Antibody substitutions at a charged helical site

How can an antibody grip a surface where acids and bases lie side by side? On this mostly helical site of an HK97 gp10 family phage protein from Nitrospirillum amazonense, glutamates mingle with arginines, lysines and small nonpolar patches, so a charge that attracts one residue may repel its neighbor.

Target sequence: MSFDADIAKWVAKAKGNIDKAVREVAVEVATRVVERTPVDTGAARGNWRADARGFTVRPTGRLDPDGADTIAHITEAVGGMKAGDLIYITNSSAYILDLEHGSSKQAPSGMVSVTVQEFAAIAQQAAQKVAK

Starting antibody Fv: VH: EVQLVESGGGLVQPGGSLRLSCAASGFTSTYGPTHWVRQAPGKGLEWVASIRPLLDFTYYADSVKGRFTISADTSKNTAYLQMNSLRAEDTAVYYCARPALGQYLAYWGQGTLVTVSS VL: DIQMTQSPSSLSASVGDRVTITCRASQSISTRLAWYQQKPGKAPKLLIYSASNLQSGVPSRFSGSRSGTDFTLTISSLQPEDFATYYCQQSDSYSYTFGQGTKVEIK

This is the structural model for those sequences.
Amino acid sequence: MSFDADIAKWVAKAKGNIDKAVREVAVEVATRVVERTPVDTGAARGNWRADARGFTVRPTGRLDPDGADTIAHITEAVGGMKAGDLIYITNSSAYILDLEHGSSKQAPSGMVSVTVQEFAAIAQQAAQKVAK
Amino acid sequence: EVQLVESGGGLVQPGGSLRLSCAASGFTSTYGPTHWVRQAPGKGLEWVASIRPLLDFTYYADSVKGRFTISADTSKNTAYLQMNSLRAEDTAVYYCARPALGQYLAYWGQGTLVTVSS
Amino acid sequence: DIQMTQSPSSLSASVGDRVTITCRASQSISTRLAWYQQKPGKAPKLLIYSASNLQSGVPSRFSGSRSGTDFTLTISSLQPEDFATYYCQQSDSYSYTFGQGTKVEIK
Repeated sequence: MSFDADIAKWVAKAKGNIDKAVREVAVEVATRVVERTPVDTGAARGNWRADARGFTVRPTGRLDPDGADTIAHITEAVGGMKAGDLIYITNSSAYILDLEHGSSKQAPSGMVSVTVQEFAAIAQQAAQKVAK
Repeated sequence: EVQLVESGGGLVQPGGSLRLSCAASGFTSTYGPTHWVRQAPGKGLEWVASIRPLLDFTYYADSVKGRFTISADTSKNTAYLQMNSLRAEDTAVYYCARPALGQYLAYWGQGTLVTVSS
Repeated sequence: DIQMTQSPSSLSASVGDRVTITCRASQSISTRLAWYQQKPGKAPKLLIYSASNLQSGVPSRFSGSRSGTDFTLTISSLQPEDFATYYCQQSDSYSYTFGQGTKVEIK
């Protein structure tokens, strides 16, 4: 195999590893936000979504008390994500800000703010994992 | 009613291989994460491996890295644990589990016994 | 890997006693900790998720709390069906390690 072909293989692998780490961080961030969302019927939890290149204010209509379907939809949405892409993780529930400010005993410190504090650790661990 | 059923356990010699299956039924999602957790006789729980199947994110305990491979077939709602280079210390009941509420293991199978002995 | 140090390894208690079990993480895991109950010959059962949230169908005598990297499971008034082994599990580092367990026995 020529030297140029060997270099091209190495560059393609490095790009693939970075993109995978970005998707894993996005999924982990979303997972933590969904799991921290208070549950009664699962409407607030089910109303999380991820969107690339834009976002919508339309409710998802999901009742997802365990969060599994919601996390799966978000995982599919980030499946084409590459390093440098913008992704929106959003919730359009009418009362989501009340929940974020501690209206439920299940999340007295909110969902998004707690997850944001963890972001650097999430990103570092994901990068270390795919480098291995 | 949701169920997880493990299969594929048995007696195997050291250095041998087994493949465990975790068949899920009654779940609304066929792409939920699956975890393998083992328990040696008289011992505590030990996490072994996990998979998030849609993007094929896999995670392994240090004790099994390089020897075990977790995989999933979402069309069959089934996860697998391929165990190679088995050792006596791999003897355990192997549970599969699925999370609810994020990554908290709410659903468990009843386990399958793997015995690694000469 | 994050290590979970659970104490005590075993304890003896009578029906009606208040029981406290502690789990310490080797690093910050935020609130990403679960408590499980396991009876002999049975699969584990989720009791507490996210450090302090009670799983559906679990009696209110079970509670969980957190102080930094120290997590506590409390049974306010032990019942005959609570004699079991209890495990903590963390989920904060792309791994899902368990504590070594605490066996609660009849005194």

Binder residues are labelled heavy or light and numbered sequentially along each chain. Each variant is made from, and compared with, the incumbent, the best design so far. However plausible, the structures and binding effects here are computed, not measured.

1. Q: Light Arg32 forms salt bridges with target Glu28 and Glu35, and light Asn53 hydrogen-bonds to the backbone of target Gln106. What follows from light R32G with light N53L?
A: The calculation strongly disfavors this variant and finds no reliable binding arrangement. Glycine cannot pair with the glutamates, a plausible cause, although leucine also removes a polar group.

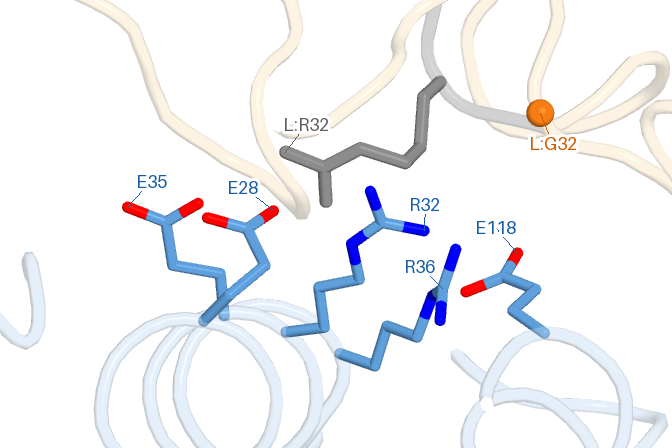
Light R32G beside target Glu28, Arg32, Glu35 and Arg36, with the old side chain gray, the new residue orange and target residues blue. Only one of the repeated predictions is pictured each time, with dashes for its possible hydrogen bonds; the description keeps to bonds found in a majority of the models.

2. Q: Heavy Gly102 grazes target Glu35, Asp66 and Ile71, while light Tyr49, in the framework, brushes target Val39 and Gln106. How do heavy G102E and light Y49N fare?
A: A much weaker binder is expected, with no dependable placement. The added carboxylate may crowd or repel the target's acids, but its effect cannot be separated from the loss of the ring.

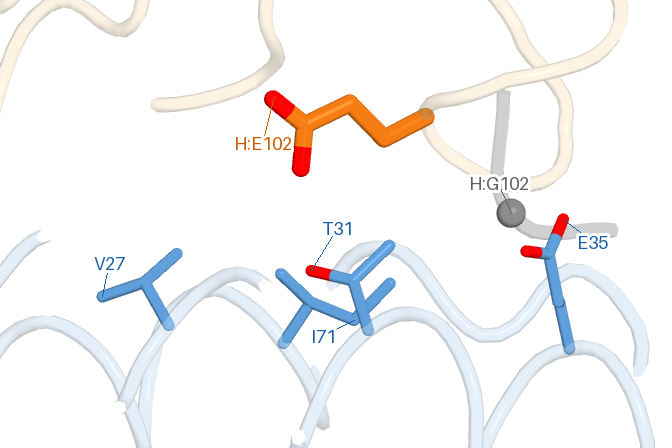
Heavy G102E, laid onto the incumbent's pose, near target Val27, Thr31, Glu35 and Ile71.

3. Q: Light R32H replaces the CDR-L1 arginine bridging target Glu28 and Glu35, and light S93L replaces a CDR-L3 serine that skims target Gln125. What is the result?
A: The pair is heavily disfavored by the calculation, and its contacts are uncertain. Histidine, shorter and mostly neutral, probably cannot maintain the salt bridges. The leucine's own effect is not isolated.

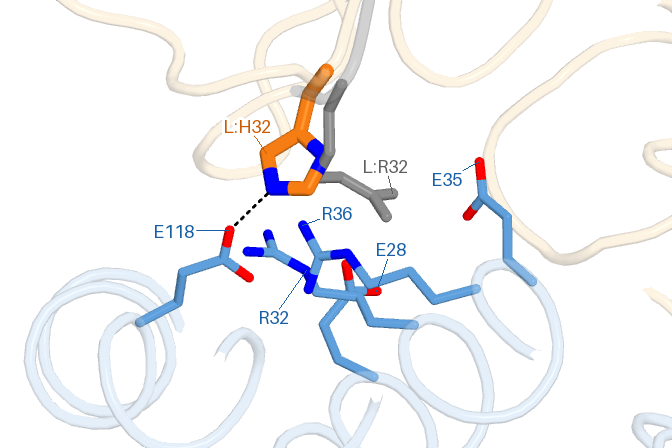
Light R32H with target Glu28, Arg32, Glu35 and Arg36.

4. Q: In CDR-H2, heavy Arg52 pairs with target Glu28, hydrogen-bonds to target Thr31 and rests on target Val27. Heavy Tyr59 hydrogen-bonds to target Glu24 and touches target Lys129. What do heavy R52V and Y59A do?
A: They are expected to weaken binding greatly, and no trustworthy complex emerges. Small nonpolar side chains would presumably leave both glutamates without these polar partners.

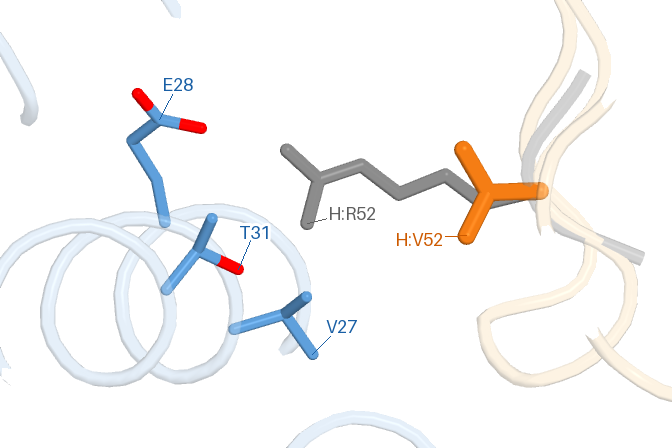
Heavy R52V, overlaid on the incumbent's pose, with target Val27, Glu28 and Thr31.

5. Q: Light Tyr94 lies against target Glu24, Glu28, Gln125 and Ala126 and hydrogen-bonds to the backbone of target Ile122. What if light Y94N accompanies heavy G102E, near target Glu35 and Asp66?
A: The calculation disfavors the variant by a wide margin and cannot place it reliably. Asparagine probably covers too little of the ring's footprint, and the added acid may contribute.

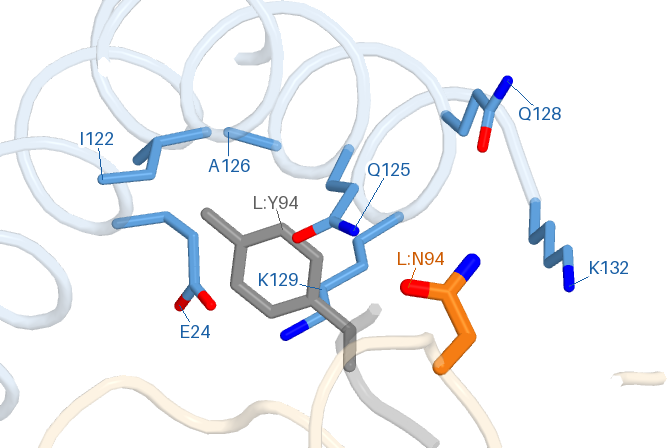
Light Y94N among target Glu24, Ile122, Gln125, Ala126 and Lys129.

6. Q: Heavy Phe57 rests against target Lys20, Arg23, Glu24 and Val27. How does heavy F57Y fare with light R32L, at the arginine facing target Glu28 and Glu35?
A: Binding is expected to be far weaker, with the geometry unresolved. Tyrosine only adds a hydroxyl, so the lost charge is the likelier cause, though neither substitution is tested alone.

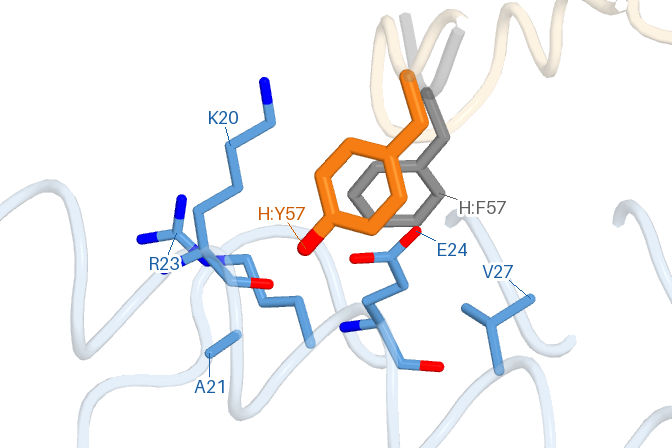
Heavy F57Y, placed on the incumbent's pose, beside target Lys20, Arg23, Glu24 and Val27.

7. Q: Heavy F57R changes the ring beside target Lys20 and Arg23. Heavy L101D changes a CDR-H3 residue whose backbone hydrogen-bonds to that of target Asp66. What happens?
A: This variant is strongly disfavored by the calculation and has no settled pose. Repulsion may act at both positions, since arginine arrives near bases and aspartate near an acidic loop.

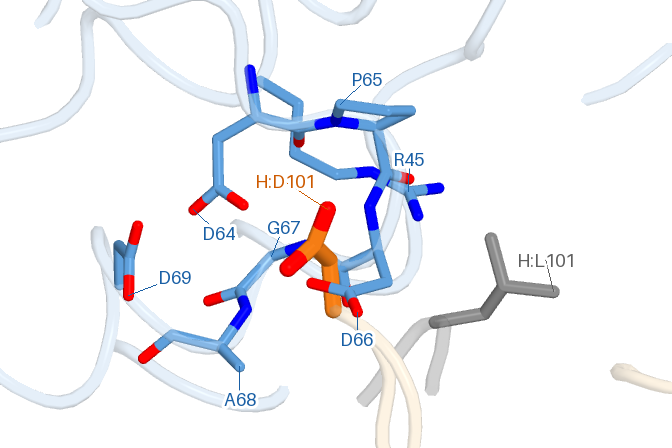
Heavy L101D, laid onto the incumbent's pose, near target Arg45, Asp64, Asp66 and Asp69.

8. Q: Heavy Leu101 meets the backbone of target Asp66, and heavy Gly102 lightly touches target Glu35, Asp66 and Ile71. What comes of heavy L101D with heavy G102R?
A: The expected result is a much weaker binder, with no reliable contacts to explain it. Arginine could complement the acids, but the loop may need glycine's small size or flexibility, or may not tolerate the aspartate.

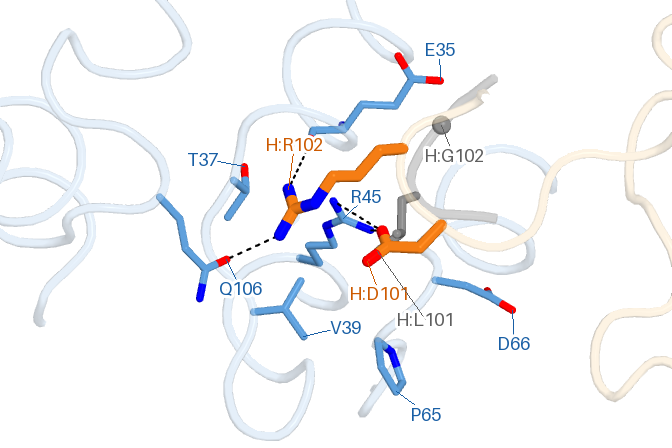
Heavy G102R and L101D with target Glu35, Arg45 and Asp66.

9. Q: Heavy L101G alters the backbone partner of target Asp66, and light R32F alters the salt-bridge partner of target Glu28 and Glu35. How does this variant compare?
A: The calculation disfavors it sharply, leaving its position in doubt. Phenylalanine supplies bulk without charge, which probably suits the glutamates poorly, and glycine may loosen CDR-H3.

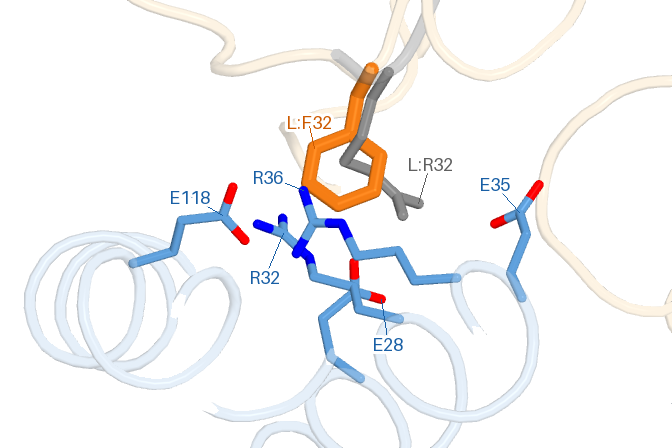
Light R32F near target Glu28, Arg32, Glu35 and Arg36.

10. Q: Heavy Arg52 engages target Val27, Glu28 and Thr31, while heavy Tyr104 leans on target Glu35. What is the effect of heavy R52Q and Y104I?
A: Much weaker binding is expected, and no convincing arrangement appears. Glutamine can hydrogen-bond but cannot form a salt bridge, and isoleucine may fit poorly in place of a flat ring.

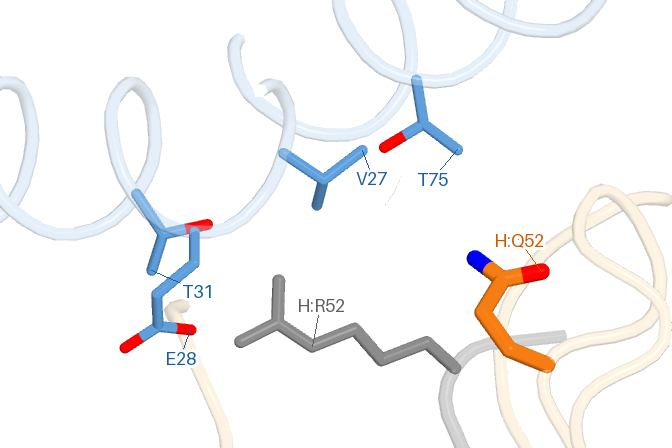
Heavy R52Q with target Val27, Glu28, Thr31 and Thr75.

11. Q: Heavy Phe57 and light Tyr94 both touch target Glu24, along with nearby helical surface. How do heavy F57D and light Y94V fare?
A: Together they are heavily disfavored by the calculation, which yields no firm pose. Removing both rings probably sacrifices packing, and the aspartate may repel target Glu24.

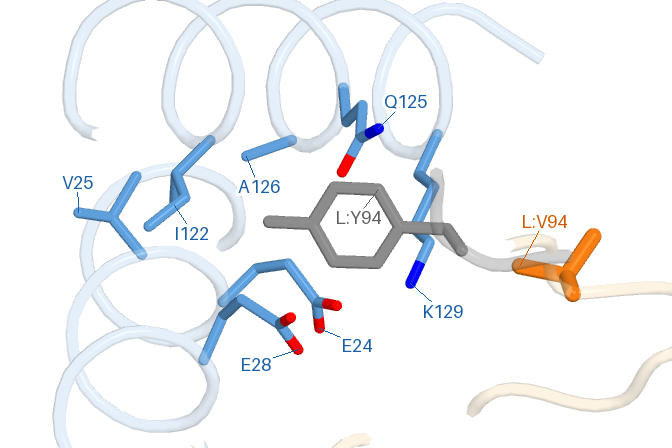
Light Y94V beside target Glu24, Glu28, Ile122, Gln125 and Ala126.

12. Q: Heavy Gly102 just reaches target Glu35, which light Arg32 holds in a salt bridge. What follows from heavy G102H with light R32S?
A: The variant is expected to be a far weaker binder, and its interface remains undefined. Like the other replacements for light Arg32, serine lacks its reach and charge, a likely shared cause. Histidine may add crowding.

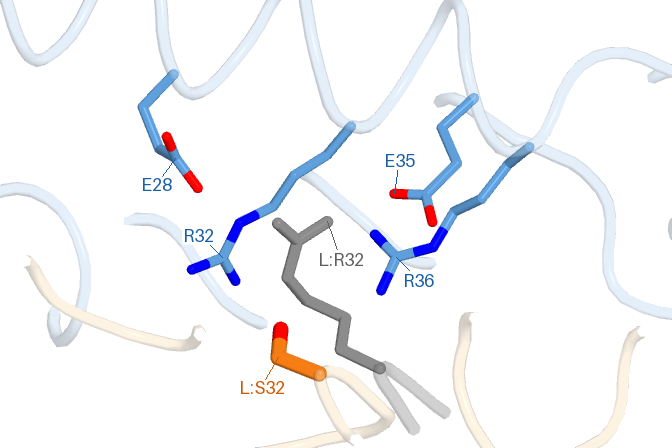
Light R32S facing target Glu28, Arg32, Glu35 and Arg36.

13. Q: Heavy Arg52 pairs with target Glu28, and heavy Leu54 sits on target Ala72 and Thr75. What do heavy R52L and L54I bring?
A: The calculation strongly disfavors them and gives no credible placement, so the starting design remains the incumbent. Losing the salt bridge probably matters more than exchanging leucine for its isomer.

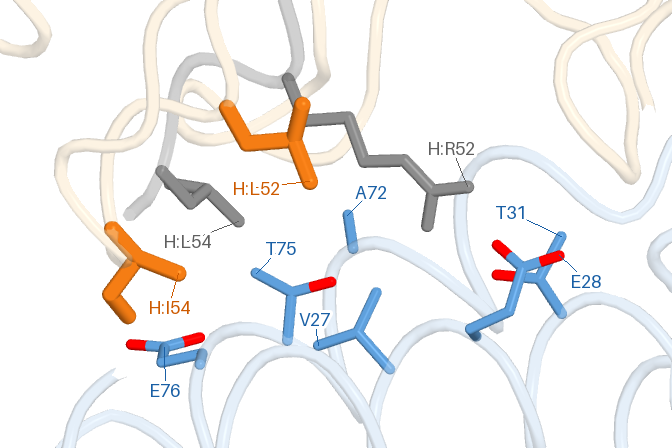
Heavy R52L and L54I with target Val27, Glu28, Thr31, Ala72 and Thr75.

14. Q: Heavy Leu101 shares a backbone hydrogen bond with target Asp66. Light Asp92 forms a salt bridge with target Arg32 but lies near target Glu118. How do heavy L101P and light D92N compare?
A: The calculation favors this variant, which becomes the incumbent. Heavy Pro101 nestles against target Glu35 and Arg45, and light Asn92 hydrogen-bonds to target Arg32 and Gln125. Light Thr31 replaces light Ser30 as partner to target Arg36, while light Tyr94 loses target Ile122 and Ala126. The neutral amide may relieve repulsion from target Glu118, and proline may stiffen CDR-H3, but neither can be credited alone.

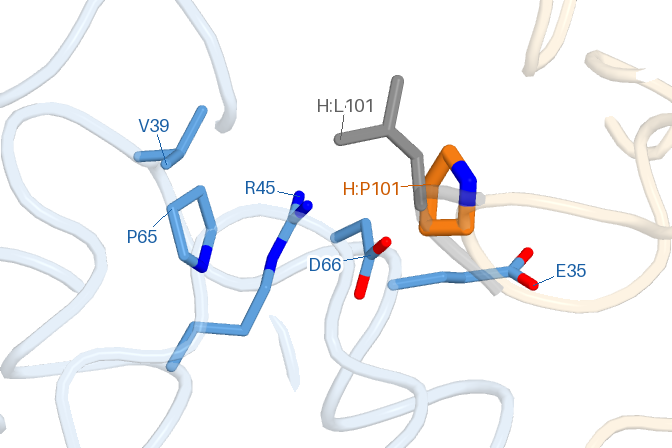
Heavy L101P near target Glu35, Arg45 and Asp66.

15. Q: In the incumbent, heavy Ser29 of CDR-H1 grazes target Ala72, and heavy Leu54 contacts target Thr75 and Glu76. What happens with heavy S29L and L54F?
A: A stronger binder is expected, and both substitutions are carried forward. Heavy Phe54 keeps those contacts and adds target Gly79, whereas heavy Leu29 makes no lasting contact. Heavy Tyr31 gains target Thr75, heavy Asp56 forms a salt bridge with target Lys20, and heavy Pro101 leaves target Arg45. The ring may fill the space that glycine leaves on the helix. Contacts do not explain any contribution from the leucine.

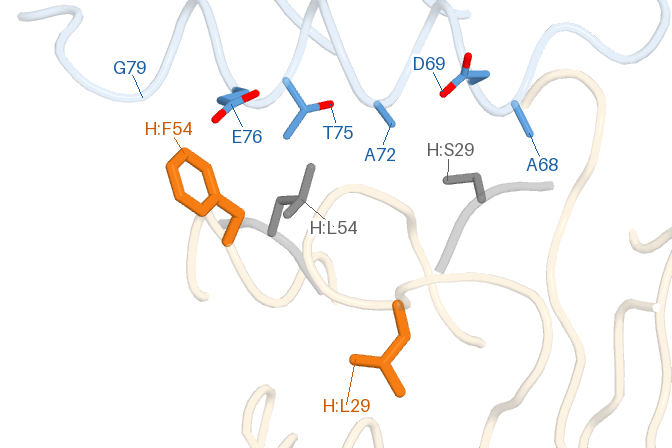
Heavy L54F and S29L with target Ala72, Thr75, Glu76 and Gly79.

16. Q: Heavy Leu55 now touches target Arg23, Val27 and Thr75, and light Ser93 scarcely meets target Gln125. What results from heavy L55I with light S93L?
A: The pair is favored by the calculation and joins the incumbent. Heavy Ile55 lies against target Arg23 and Glu24, and light Leu93 covers target Ala121, Ile122 and Gln125. Hydrogen bonds appear from heavy Asp56 to target Lys20 and from light Tyr94 to target Glu24, while some contacts lapse, including that of heavy Thr58 with target Lys129. Added nonpolar burial is a plausible reason. Light S93L also appears in variant 3, where losing light Arg32 may mask any benefit.

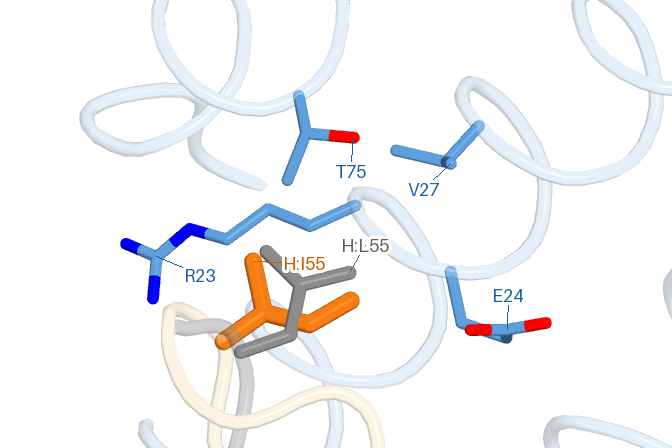
Heavy L55I beside target Arg23, Glu24, Val27 and Thr75.

The overall best is variant 16, which is expected to be a much stronger binder than the starting design. It carries heavy S29L, L54F, L55I and L101P with light D92N and S93L.

Final sequence: VH: EVQLVESGGGLVQPGGSLRLSCAASGFTLTYGPTHWVRQAPGKGLEWVASIRPFIDFTYYADSVKGRFTISADTSKNTAYLQMNSLRAEDTAVYYCARPAPGQYLAYWGQGTLVTVSS VL: DIQMTQSPSSLSASVGDRVTITCRASQSISTRLAWYQQKPGKAPKLLIYSASNLQSGVPSRFSGSRSGTDFTLTISSLQPEDFATYYCQQSNLYSYTFGQGTKVEIK

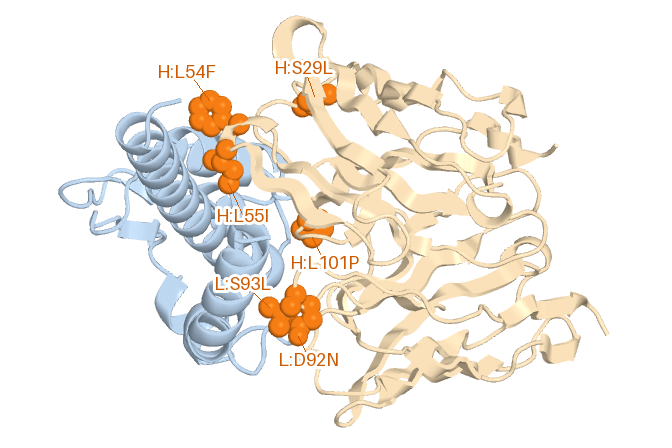
The final complex, with the target pale blue, the binder pale orange and side chains that differ from the start as orange spheres.

The predictions favor long, positive side chains facing the target's glutamates. In the final model, light Arg32 pairs with target Glu28 and Glu35, and heavy Arg52 with target Glu24 and Glu28. Every variant replacing either arginine is strongly disfavored, although substitutions always come in pairs, so each single-position lesson is an inference.

Around these charges, the predictions favor aromatic rings at heavy 54, heavy 57 and light 94, with tyrosines retained at heavy 59 and 104. They also favor branched nonpolar side chains at heavy 55 and light 93, proline at heavy 101, and a neutral amide at light 92, where target acids and bases adjoin. They argue against neutralizing the arginines, trading rings for small or charged groups, enlarging heavy Gly102, or putting acids in CDR-H3 near target Glu35 and Asp66.